A tyrosine flanked by arginines stood on a helix at the heart of this site, on a transcriptional repressor from Clostridia (possibly just one domain of it).

Target sequence: MEVRNTIQKQTILQAVEALANHPTAEQVYARVVHTLPNISRATVYRNLSSMADRGLLQRIEVPGSADHYDCTLASHHHIHCVRCGMLADVWADIPLDGIDQQAAQHTDFRVLGHKLVFSGICPACKAQEN

The starting design was a 73-residue minibinder: SPDLLEAIARNGGLIEIVAGDEVFLLLKHNGRPELWKRPYDPDADDDDDEFDEQVPIPPGVTTLEALEAWLAR

This is the structural model for those sequences.
Amino acid sequence: MEVRNTIQKQTILQAVEALANHPTAEQVYARVVHTLPNISRATVYRNLSSMADRGLLQRIEVPGSADHYDCTLASHHHIHCVRCGMLADVWADIPLDGIDQQAAQHTDFRVLGHKLVFSGICPACKAQEN
Amino acid sequence: SPDLLEAIARNGGLIEIVAGDEVFLLLKHNGRPELWKRPYDPDADDDDDEFDEQVPIPPGVTTLEALEAWLAR
């Protein structure tokens, strides 16, 4: 059991690294099943969630969509294409100091924080707009 | 109440459901909801992440509330 779990976790992490495109759990499963044909989708999904909870991966939450995973732990932002759903990196230093406190001035809620994913149109979809 | 696929999407693609001593995972595959659990193993660690047993969802169970109620039986 313990040796099998180590091989599974290593294979899943290697798949995230090899895909290098902020994969969803489904995309990771599609890669992993070639190496571990008896692995279930649920096992892959649970391992990714556990790795993200433990800080081994970054979880990227996209509103109304499946989570994406990133093996790059350096601080950066993400942008989601509203046409095709692709996710890309935004490597800009964007000043967000005080954004929660500003929001607190305009709501009766106690503000606990925020999540940030930009929305846009990727270069491929933009080219199709002509 | 939202249907199972809508609930899954609102929760990032994976919902964990605890019913008694069992943990179930609800996910989407090919546009359909799938429910999974660990095979029973009295020697397994509680932190085991293997969910290799698929549990069929009854056709009349279409919402998260209905699924949770069905699993509680």

The structures and binding effects described here may be plausible, but all were computed and none measured. A script chose the swaps, making each trial on the best design so far, called the reference.

At the start, the binder's Leu14, Leu25, Leu27 and Trp36 covered a patch formed by target Ser40, Ala42, Tyr45 and Arg46, while an acidic binder loop reached toward target Arg4, Gln8 and Lys9.

## Trial 1: Gly12His

Gly12, in a binder loop, only grazed target Asp67. With histidine there, predicted binding was stronger, and the variant became the reference. His12 hydrogen-bonded to Asp67 and lay against target Arg59 and Glu61, probably engaging surface that glycine could not reach.

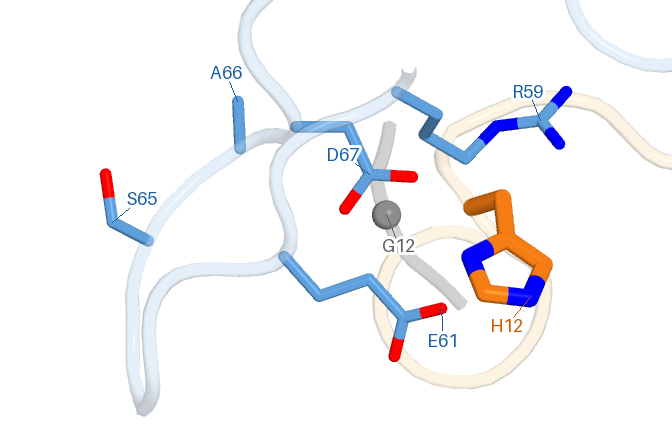
Gly12His near target Arg59, Glu61 and Asp67, with the old residue gray, the new one orange and the target's residues blue. The close-ups each come from a single predicted structure, whose polar contacts are dashed; the discussion ignores those that don't recur across predictions.

## Trial 2: Asn30Asp/Glu34Lys

The binder's loop residue Asn30 brushed target Glu26, and Glu34, on its third strand, formed a salt bridge with target Arg41. Predicted affinity fell sharply, and the reference stayed. No reliable pose emerged. Both swaps would bring like charges together, so either could have been responsible.

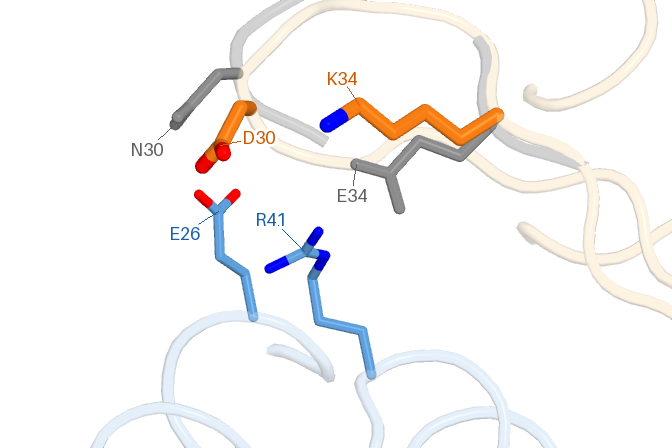
Asn30Asp/Glu34Lys laid onto the earlier pose, beside target Glu26 and Arg41.

## Trial 3: Asp49Arg

Asp49, in the acidic loop, made a salt bridge to target Arg46 and a hydrogen bond to target Ser50. Reversing its charge left predicted binding about the same, and the swap was not kept. Arg49 found no lasting partner, suggesting that the aspartate's contacts were dispensable or offset by adjustments elsewhere.

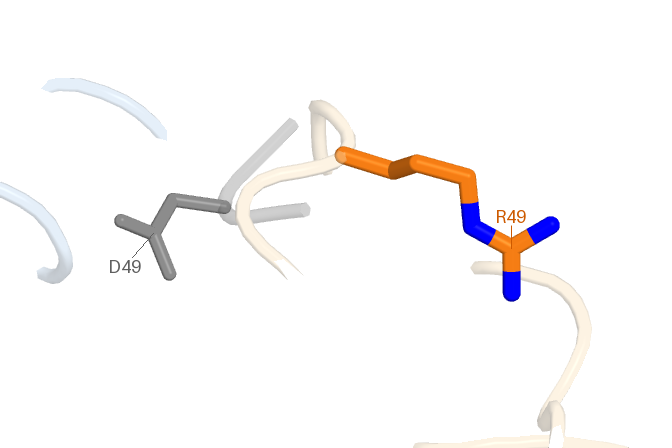
Asp49Arg, with the old binder laid onto the new pose and no target residue near enough to draw.

## Trial 4: Leu25Tyr/Glu34Gln

Leu25, on the binder's second strand, rested against target Arg46, while Glu34 paired with target Arg41. The variant was predicted to bind worse and was dropped. Its placement was uncertain. Tyrosine may have crowded the interface, and glutamine lacks the charge for a salt bridge, but the effects were not separated.

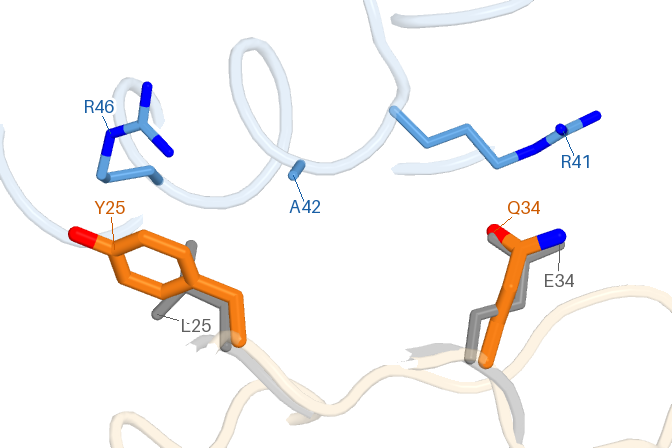
Leu25Tyr/Glu34Gln with target Arg41, Ala42 and Arg46.

## Trial 5: Leu27Arg

Further along the second strand, Leu27 sat against target Ala42 and Tyr45. Arginine made predicted binding much weaker, so leucine stayed. The complex had no dependable pose, plausibly because a long, charged side chain suited neither this nonpolar patch nor the target arginines around it.

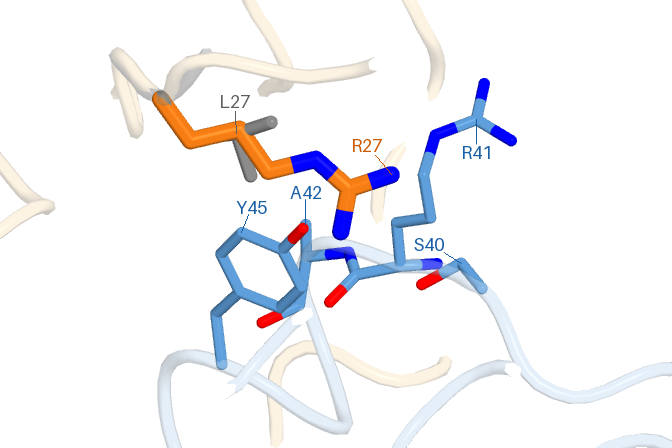
Leu27Arg laid onto the earlier pose, with target Ser40, Arg41, Ala42 and Tyr45.

## Trial 6: Glu34Gly

This time the binder's Glu34, the partner of target Arg41, was changed alone. Predicted affinity fell steeply, and the swap was discarded. The variant could not be placed with confidence. Losing the salt bridge was a likely cause, although glycine may also have loosened the strand.

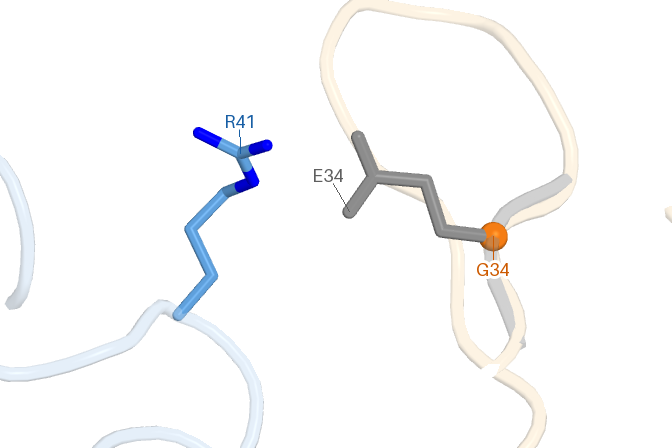
Glu34Gly laid onto the earlier pose, opposite target Arg41.

## Trial 7: Glu16Arg/Phe51Glu

Glu16, on the binder's first strand, formed a salt bridge with target Arg46. Its loop residue Phe51 leaned on target Ala42 and Arg46, with backbone hydrogen bonds to Ser40 and Thr43. The pair was predicted to bind better, and both swaps were carried forward.

Arg16 made no steady contact, whereas Glu51 hydrogen-bonded to target Gln8, Ser40 and Thr43. Elsewhere in the binder, His29 and Trp36 gained contacts, and Glu50 let go of target Arg4 and Gln8. Glutamate looked well matched to its polar neighbours, but neither swap was tested alone.

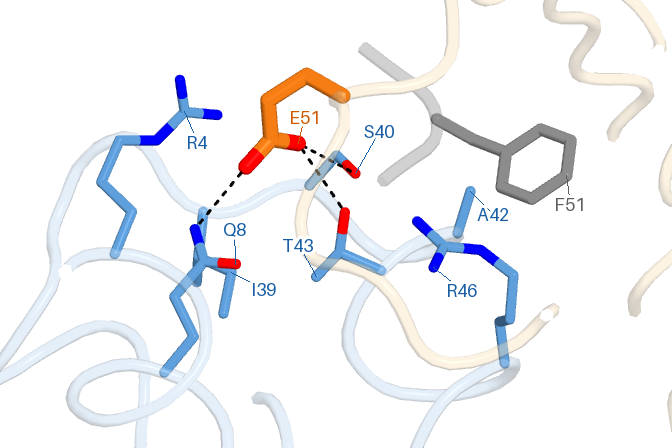
Phe51Glu among target Arg4, Gln8, Ser40, Ala42, Thr43 and Arg46.

## Trial 8: His29Arg/Glu34Trp

His29, on the binder's second strand, touched target Glu26, Tyr29 and Arg41 and hydrogen-bonded to Tyr45; binder Glu34 still held Arg41. Predicted binding was far weaker, leaving the reference unchanged. No trustworthy pose was found. Target Arg41 would have lost its acidic partner and gained a positive neighbour, which could explain the result.

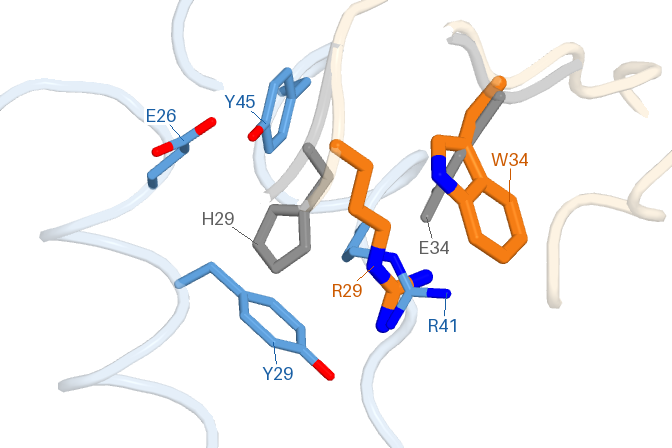
His29Arg/Glu34Trp laid onto the earlier pose, with target Glu26, Tyr29, Arg41 and Tyr45.

## Trial 9: Asp45His

Asp45, in the acidic loop, made only glancing contact with target Arg54. The histidine variant was predicted to bind much worse and was set aside. His45 had no stable partner, and binder Asp47 and Asp48 lost contacts with target Lys9 and Arg46, respectively. The loop may have rearranged, but the contacts did not readily explain so large an effect.

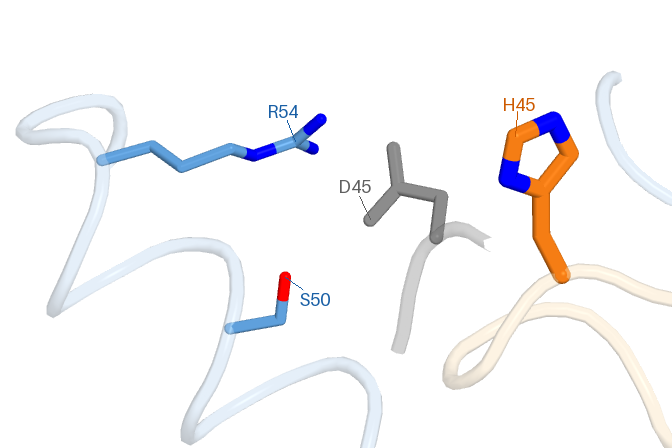
Asp45His near target Ser50 and Arg54.

## Trial 10: Trp36Phe/Glu51Ser

Trp36, on the binder's third strand, covered target Ser40, Arg41 and Ala42, while Glu51 bonded to target Gln8, Ser40 and Thr43. Predicted affinity fell, and neither swap was kept. Phe36 no longer reached Ser40, and Ser51 held nothing consistently. Both side chains were smaller, and either loss of reach could have mattered.

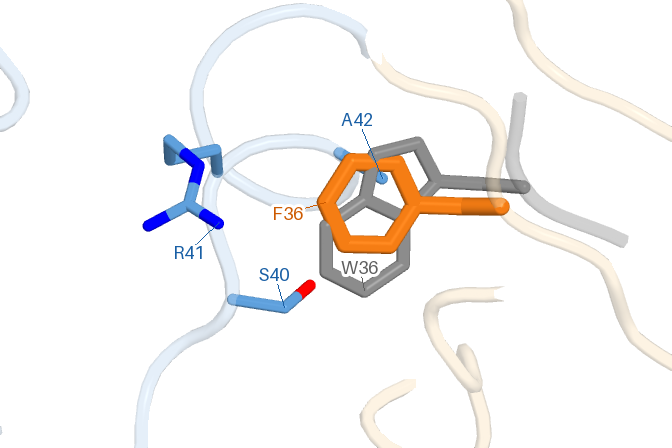
Trp36Phe over target Ser40, Arg41 and Ala42.

## Trial 11: His29Phe

The binder's His29 lay against target Glu26, Tyr29 and Arg41, with a hydrogen bond to Tyr45. Predicted affinity rose with phenylalanine, giving a new reference. Phe29 kept the same packing partners without the hydrogen bond, and binder Asp52 gained a bond to target Thr43, though some other contacts lapsed. Packing by a larger, less polar ring apparently mattered more here than the bond to Tyr45.

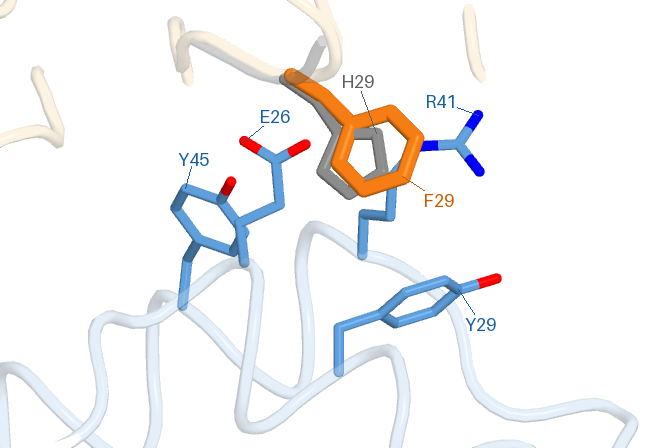
His29Phe among target Glu26, Tyr29, Arg41 and Tyr45.

## Trial 12: Lys28Leu/Asp46Tyr

The binder's Lys28, on the second strand, and Asp46, in the acidic loop, made backbone hydrogen bonds to target Tyr45 and Arg46, respectively. Predicted binding became much weaker, and the reference stood. Both bonds survived, and Tyr46 settled against Arg46, but binder Arg38 lost touch with that residue and Asp49 lost a salt bridge to target Arg4. Removing negative charge near a basic surface may have hurt, though the contacts gave no clear answer.

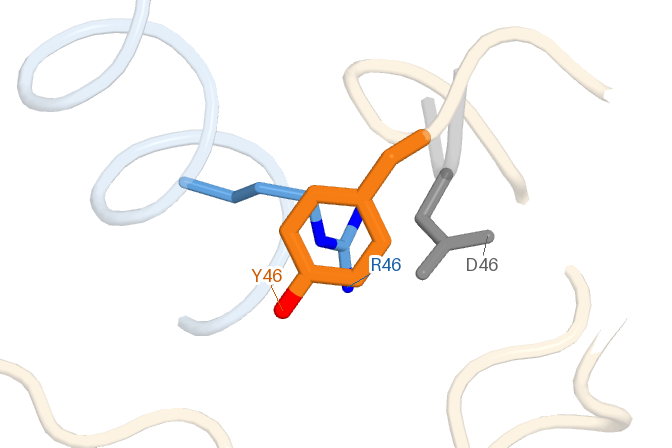
Asp46Tyr beside target Arg46.

## Trial 13: Glu50Pro

By now the binder's loop residue Glu50 scarcely reached target Arg4. With proline, the design was predicted to bind worse and was not retained. Pro50 made a backbone hydrogen bond to Arg4, but neighbouring Asp49 lost its salt bridge to that arginine. A stiffer, less acidic loop may have fitted less well.

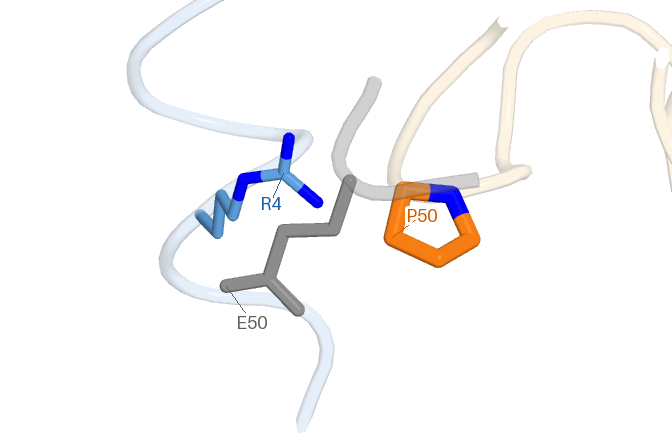
Glu50Pro near target Arg4, with the old binder laid onto the new pose.

## Trial 14: Phe29Leu/Asp52Pro

Binder Phe29 contacted target Glu26, Tyr29 and Arg41. The loop residue Asp52 hydrogen-bonded to target Ser40 and Thr43, touched Ala42 and formed a salt bridge with Arg46. A large fall in predicted affinity ruled the pair out. No pose was convincing, and the lost ring, the lost carboxylate or proline's backbone constraint could each have contributed.

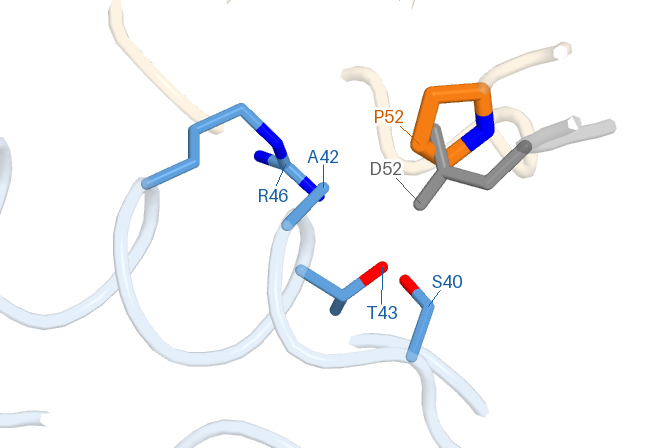
Asp52Pro with target Ser40, Ala42, Thr43 and Arg46.

## Trial 15: Arg38Glu

Arg38, in a binder loop, lay against target Arg46, putting positive charges close together. Glutamate gave stronger predicted binding and joined the reference. Glu38 kept the packing and added a salt bridge, probably turning repulsion into attraction. The pose also shifted: binder Glu51 replaced Asp49 as the partner of target Arg4 and gained hydrogen bonds to target Gln8 and the Ser40 backbone.

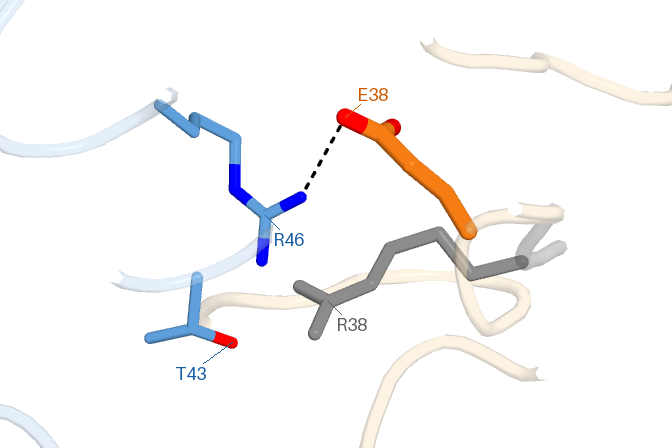
Arg38Glu beside target Thr43 and Arg46.

## Trial 16: Trp36Ile/Asp48Glu

Binder Trp36 spanned target Ser40, Arg41 and Ala42, whereas Asp48, in the acidic loop, had no regular partner. The variant was predicted to bind far worse and was dropped. Its pose was unresolved. Isoleucine probably could not replace the broad indole ring, although the loop swap may have contributed.

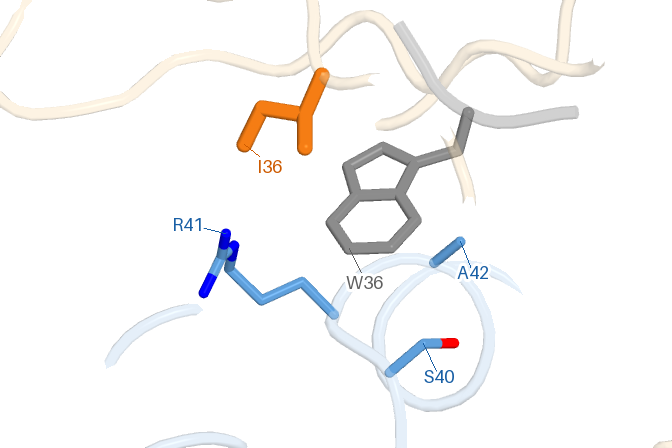
Trp36Ile laid onto the earlier pose, with target Ser40, Arg41 and Ala42.

## The final design and the target's preferences

The best design came from trial 15 and carried Gly12His/Glu16Arg/His29Phe/Arg38Glu/Phe51Glu. Its interface was confidently modelled, and its predicted binding was far stronger than at the start.

Final sequence: SPDLLEAIARNHGLIRIVAGDEVFLLLKFNGRPELWKEPYDPDADDDDDEEDEQVPIPPGVTTLEALEAWLAR

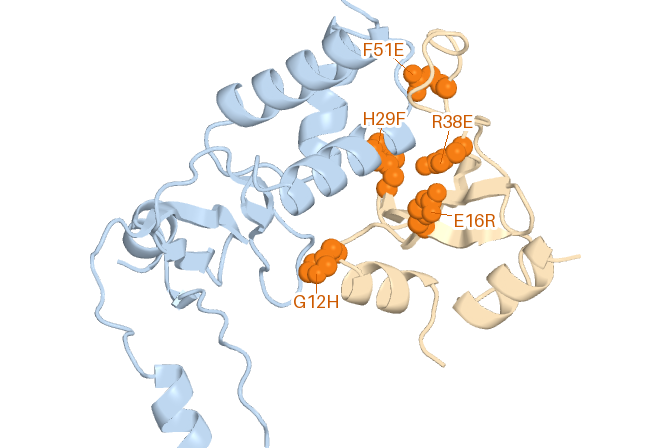
The final complex, with the target pale blue, the binder pale orange and the side chains that differ from the start as orange spheres.

The predictions favored a nonpolar centre on the binder: leucines at 14, 25 and 27 around target Ala42 and Tyr45, phenylalanine at 29 against target Glu26, Tyr29 and Arg41, and tryptophan at 36 across target Ser40 to Ala42. At the edge, they preferred histidine to glycine at binder position 12, where it reached target Arg59, Glu61 and Asp67.

Around that centre, they favored binder acids facing the target's arginines: Glu34 for Arg41, Glu38 and Asp52 for Arg46, and Glu51 for Arg4 and its polar neighbours. Single swaps supported the choices at binder positions 12, 27, 29, 34 and 38; the others rested on paired swaps or modelled contacts alone.

The predictions argued against arginine at binder position 27 or 38 and against giving up Glu34. Less directly, they discouraged shrinking Trp36. They also disfavored the proline and aromatic replacements tried for the acids of the binder's acidic loop, even where the original residue hardly met the target.